Mutations in a nanobody designed against a DUF982 domain-containing protein

A tryptophan on a helix near the amino terminus is the most distinctive residue of this site on the target, a DUF982 domain-containing protein from the Sinorhizobium/Ensifer group. All structures and effects on binding described here are computed, not measured.

Target sequence: MAEDRWEREERHGRDIEKAGGKQPAPWNESVVICLPDAHHHLLVGSASQAAAVLQNNWTGSKSDPAYQAALTACLEAVNGDLPGYMARLAFEKVARDAGVLR

Starting nanobody sequence: QVQLVESGGGLVQPGGSLRLSCVASGFSFEYSPGVVMGWFRQAPGKEREGLSMIIPFVPDRTSYSDSVKGRFTISRDNAKNTVYLQMNSLKPEDTAVYYCARGRRRIGRRGEFDYWGQGTQVTVSS

Numbering runs sequentially along each chain and follows no antibody scheme. Initially, the binder's CDR1 loop meets target Trp6, Pro65, Ala66 and Lys93, its CDR2 lies against the helix carrying target Met86 and Leu89, and its CDR3 reaches the target loop from Asp81 to Pro83. Each candidate is made from, and compared with, the best design so far, called the baseline. All mutations are in the binder.

Candidate 1. Gly111 to Ile improves predicted affinity for the target. Glycine at this CDR3 position has no lasting contact, whereas isoleucine rests against target Trp6, plausibly giving the indole ring a nonpolar partner. Binder Met53 also gains contact with target Glu3, and binder Arg61 forms a salt bridge with target Glu10, although binder Lys69 nears the like-charged target Arg5. The mutation is carried forward.

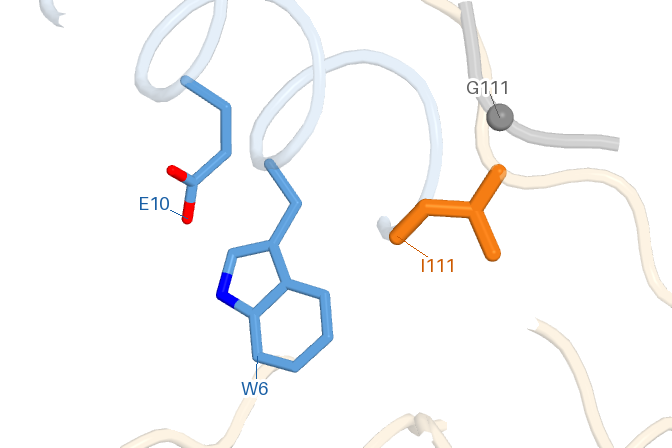
Gly111 to Ile beside target Trp6 and Glu10, with the old residue gray, the new one orange and target residues blue. Throughout, dashed lines are the polar contacts of just the one model drawn; the text follows the consensus of the predictions, so the two can differ.

Candidate 2. For the variant combining Pro33 to Ser, Gly108 to Ser and Ile111 to Gly, the computed strength of binding shrinks sharply. In the baseline, Pro33 of CDR1 grazes target Ala73, Met86 and Ala90, Gly108 of CDR3 grazes target Arg11 and Arg14, and Ile111 meets target Trp6. The variant cannot be placed reliably, so its contacts offer no explanation. The baseline stands.

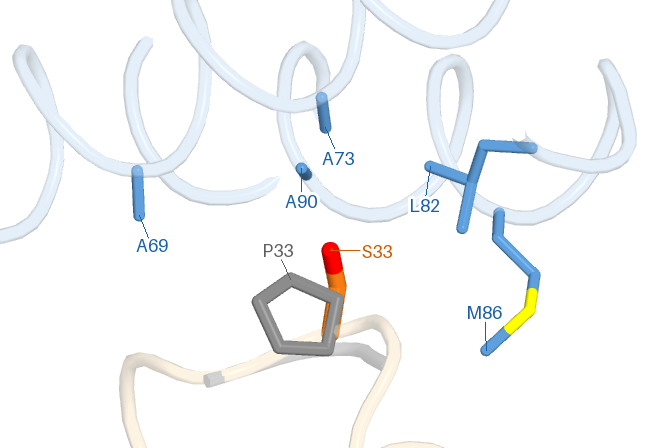
Pro33 to Ser, with target Ala69, Ala73, Met86 and Ala90.

Candidate 3. Against the baseline, Ile107 to Leu is predicted to leave binding essentially unchanged. Both isomers at this CDR3 position lie against target Arg14, Asp81, Leu82 and Pro83 and keep a backbone-to-backbone hydrogen bond with Asp81, which probably explains the tie. Leucine adds target Gly80, and binder Val58 meets target Leu89, without evident benefit. Isoleucine stays.

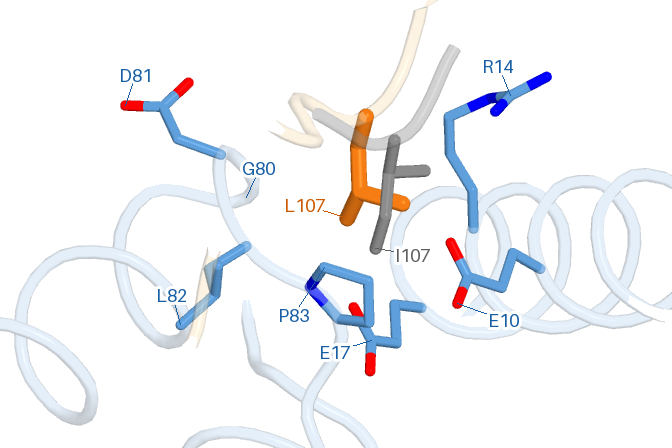
Ile107 to Leu, with target Arg14 and the loop from Gly80 to Pro83.

Candidate 4. The expectation is that Tyr31 to Leu with Phe57 to Ile greatly weakens binding. In CDR1, Leu31 keeps target Ala66 and Lys93 but loses Pro65. In CDR2, Ile57 keeps target Leu89 but loses Ala90. The salt bridge from binder Glu30 to target Lys93 also breaks. Aromatic rings may cover these helical surfaces more fully than branched chains, though the two effects cannot be separated. Neither mutation is kept.

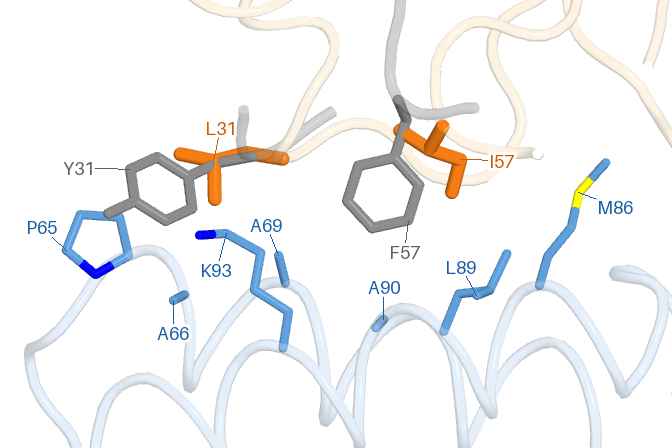
Tyr31 to Leu and Phe57 to Ile, with target Pro65, Ala66, Leu89, Ala90 and Lys93.

Candidate 5. Against the target, Val36 to Trp with Ile54 to Tyr makes for a worse predicted binder. Val36 in CDR1 sits against target Trp6, but its replacement only brushes target Glu10 and Met86. Position 54 in CDR2 loses its faint contact with Trp6. The binder shifts, perhaps to accommodate the added bulk, and its Glu30, Met53 and Ile55 lose their packing against target Lys93, Glu3 and Trp6, respectively. The baseline is retained.

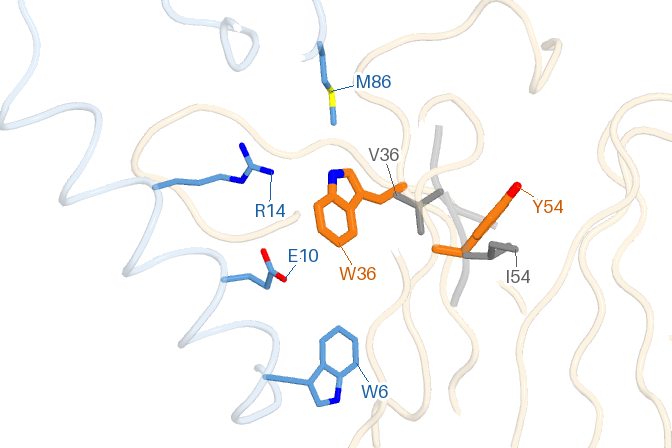
Val36 to Trp and Ile54 to Tyr, with target Trp6, Glu10 and Met86.

Candidate 6. In the model, the variant with Arg105 to Ser and Ile107 to Gln seems to bind more strongly than the baseline. In CDR3, Ser105 gives up a salt bridge with target Glu10 and only skims the surface. Gln107 keeps target Pro83 and the backbone bond to Asp81 but sheds other packing. Binder Val58 gains target Leu89, while binder Val36 leaves target Trp6. These mostly reduced contacts do not explain the gain. Both mutations enter the baseline.

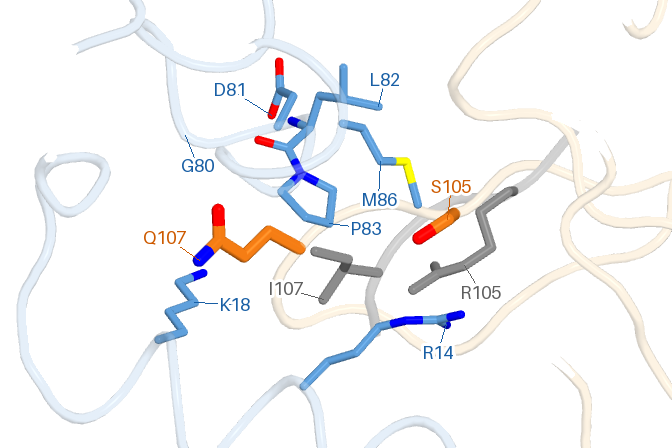
Arg105 to Ser and Ile107 to Gln, with target Arg14, Asp81, Pro83 and Met86.

Candidate 7. Phe57 to Glu severely weakens predicted affinity for the target. The phenyl ring covers target Leu89 and Ala90, whereas glutamate finds no stable partner, presumably because a carboxylate is costly to bury on a nonpolar patch. Binder Val58 also loses target Tyr85, and new packing by binder Pro33 and Ser105 does not compensate. Phenylalanine stays.

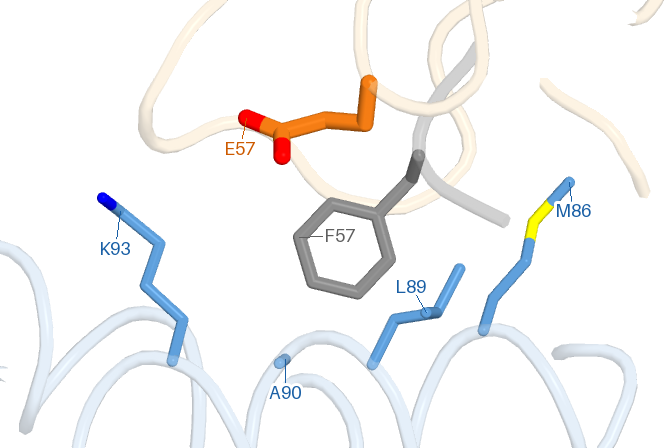
Phe57 to Glu, with target Met86, Leu89, Ala90 and Lys93.

Candidate 8. For the Arg106 to Leu variant, the modelled strength of binding persists at about the baseline level. Arginine at this CDR3 position hardly reaches target Asp81, while leucine settles against it. A hydrocarbon chain probably gains little from an acidic neighbor. The mutation is not adopted.

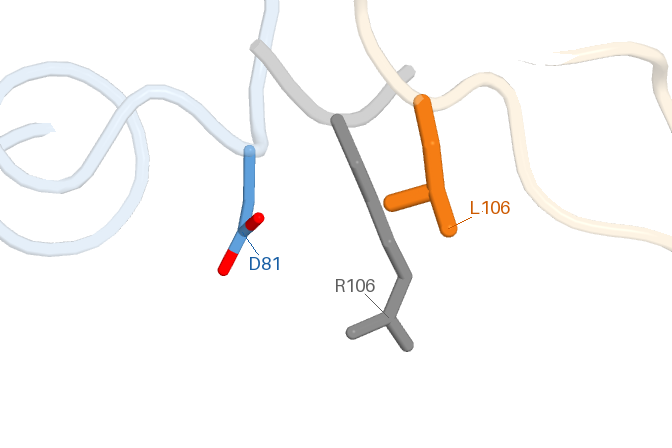
Arg106 to Leu, with target Asp81.

Candidate 9. Relative to the baseline, Val58 to Met is predicted to leave the nanobody a far poorer binder. Both side chains contact target Tyr85 and Leu89 from CDR2, so the local partners do not explain the loss. Elsewhere, binder Pro33 and Phe40 lose target Ala73 and Glu3, respectively, while binder Arg61 gains a hydrogen bond to Tyr85. The longer chain may disturb how the binder sits. Valine is retained.

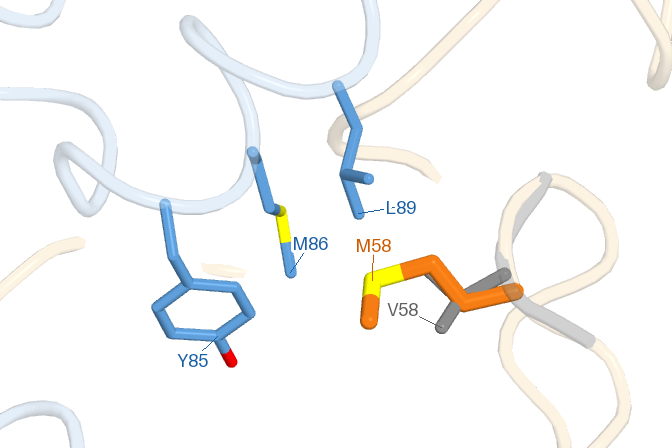
Val58 to Met, with target Tyr85, Met86 and Leu89 and the old binder superposed on the new pose.

Candidate 10. The prediction is that Tyr31 to Ser weakens binding. Tyrosine spans target Pro65, Ala66 and Lys93, whereas serine only grazes target Pro65 and Ala69. Binder Glu30 loses both its packing and its salt bridge with Lys93. That bridge also breaks in candidate 4, suggesting that the ring helps hold the pair together. The baseline stands.

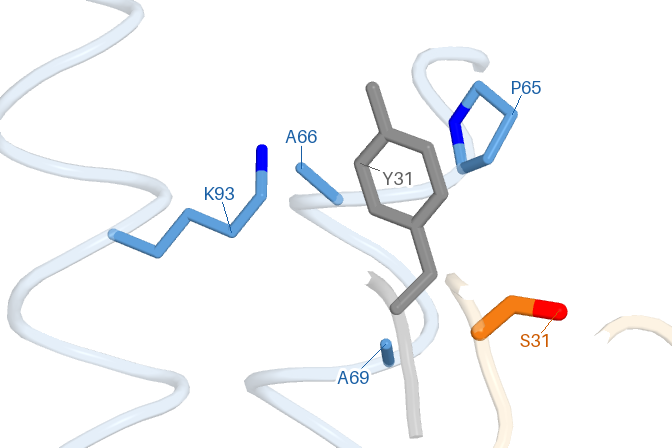
Tyr31 to Ser, with target Pro65, Ala66, Ala69 and Lys93.

Candidate 11. Together, Val36 to Thr, Gln107 to Phe and Ile111 to Gly make for a much worse binder in the computation. Of the three original residues, only Gln107 is firmly engaged, at target Asp81 and Pro83. Val36 has no regular partner, and Ile111 now just brushes target Glu7. No trustworthy binding geometry emerges for the variant, so the cause is unresolved. None is kept.

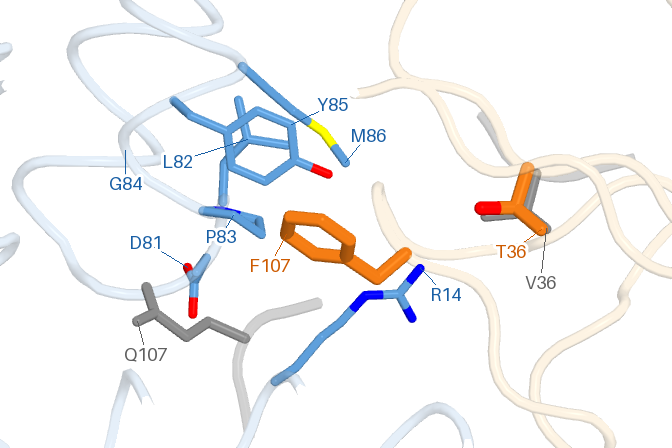
Gln107 to Phe and Val36 to Thr, superposed on the baseline pose, with target Arg14, Asp81, Pro83 and Met86.

Candidate 12. The variant with Gly34 to Met and Gln107 to Trp appears, as modelled, to bind far less strongly than the baseline. Gly34 in CDR1 lies just within reach of target Leu82 and Met86, and Gln107 holds the target loop at Asp81. Large side chains could crowd either spot, but the variant's placement is too uncertain to confirm this. Both are discarded.

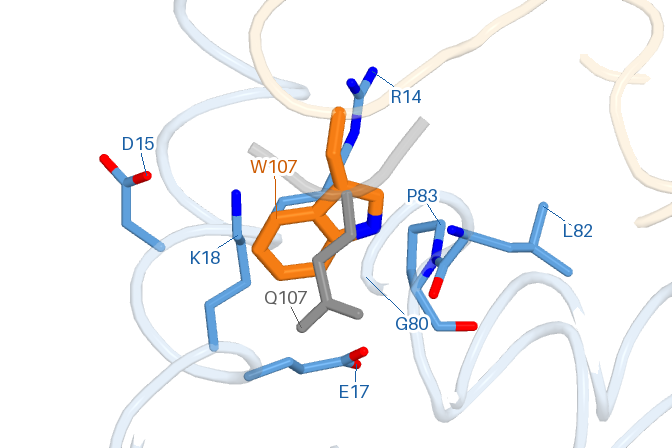
Gln107 to Trp, with target Arg14, Lys18, Gly80, Leu82 and Pro83.

Candidate 13. The combination of Arg104 to Tyr, Gly108 to Ser and Arg109 to Leu weakens predicted affinity. In CDR3, Tyr104 offers nothing in place of the salt bridge with target Glu76. Position 108 trades a light touch on target Arg11 for one on Arg14, and the previously free position 109 skims target Glu7 and Arg14. The lost charge pair is a plausible cause, though untested alone. The baseline is retained.

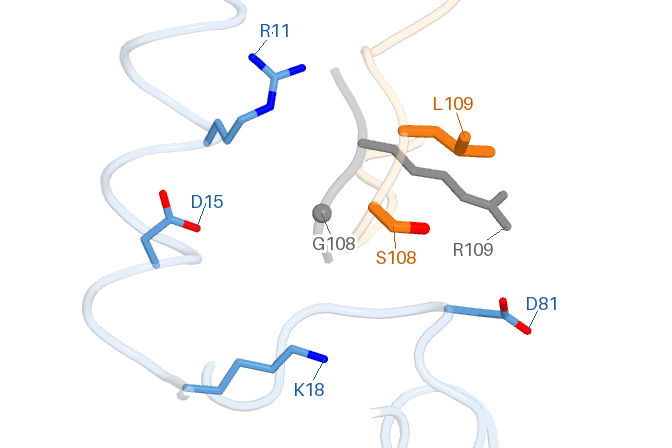
Arg109 to Leu and Gly108 to Ser, with target Arg11, Asp15, Lys18 and Asp81.

Candidate 14. For the variant with Pro33 to Ser, Arg61 to Ser and Ile111 to Gly, expected binding strength falls steeply. In the baseline, Pro33 rests on target Ala73, Arg61 of CDR2 lies near the like-charged target Arg14, and Ile111 grazes target Glu7. The variant yields no dependable complex, like the other candidates restoring Gly111. The starting design does dock with that glycine, however, so it may not be the sole cause. All three mutations are dropped.

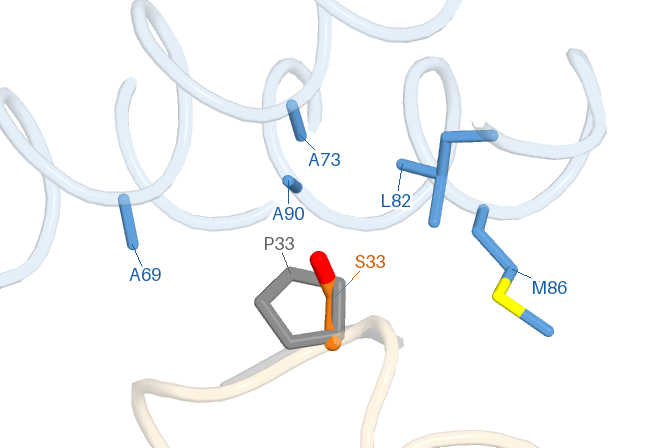
Pro33 to Ser, superposed on the baseline pose, with target Ala69, Ala73, Met86 and Ala90.

Candidate 15. Against the baseline, Ile55 to Leu, Ser105 to Phe and Gln107 to Ile are predicted to give a better binder. Leu55 in CDR2 preserves the contact with target Met86. Phe105 presses against target Arg14, Pro83 and Met86, which serine only skims. Ile107 keeps target Pro83 and the backbone bond while regaining packing against Asp81 and Leu82. Fuller nonpolar coverage probably helps, although no mutation can be credited individually. All three are carried forward.

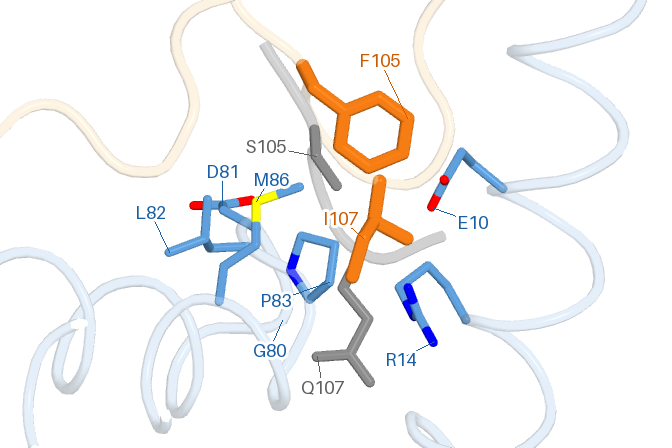
Gln107 to Ile and Ser105 to Phe, with target Arg14, Asp81, Leu82, Pro83 and Met86.

Candidate 16. The expectation is that Met53 to Tyr with Ile54 to Phe weakens binding. Met53 in CDR2 lies against target Trp6, whereas tyrosine only brushes target Met1. Position 54 has no persistent contact before or after. Flexible methionine may fit the indole better than a rigid ring does, and new contacts from binder Pro33 and Ile111 to target Ala69 and Glu7, respectively, do not offset the change. Neither mutation is kept.

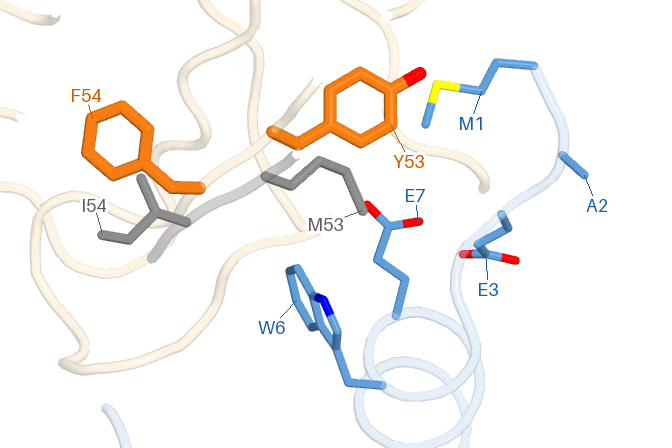
Met53 to Tyr and Ile54 to Phe, with target Met1, Glu3, Trp6 and Glu7.

The best design overall is candidate 15, which differs from the start by Ile55 to Leu, Arg105 to Phe and Gly111 to Ile. It is predicted to bind far better than the start, with moderate confidence in the modelled interface.

Final nanobody sequence: QVQLVESGGGLVQPGGSLRLSCVASGFSFEYSPGVVMGWFRQAPGKEREGLSMILPFVPDRTSYSDSVKGRFTISRDNAKNTVYLQMNSLKPEDTAVYYCARGRFRIGRRIEFDYWGQGTQVTVSS

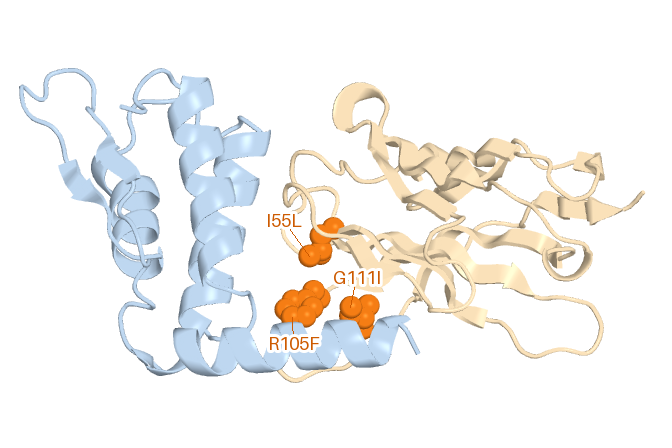
The final complex, with the target pale blue, the binder pale orange and side chains that differ from the start as orange spheres.

The predictions favor a largely nonpolar binding face around target Pro83, Met86 and Leu89. In the binder's CDR2, this means an aromatic Phe57 over target Leu89 and Ala90, a compact Val58 by target Tyr85, an aliphatic residue at 55 on target Met86 and, less certainly, a flexible Met53 on target Trp6. In CDR1, they favor Tyr31 and an acidic Glu30 at target Lys93, with Pro33 on target Ala73. In CDR3, the preferred combination has Phe105 against target Arg14, Pro83 and Met86, Ile107 bonded through its backbone to target Asp81, and isoleucine rather than glycine at 111.

The predictions disfavor glutamate at binder position 57, methionine at 58 and serine at 31. From combined mutations only, they also argue against bulky residues at 34 and 36, aromatic rings at 53, 54 and 107, and the removal of Pro33 or Arg104.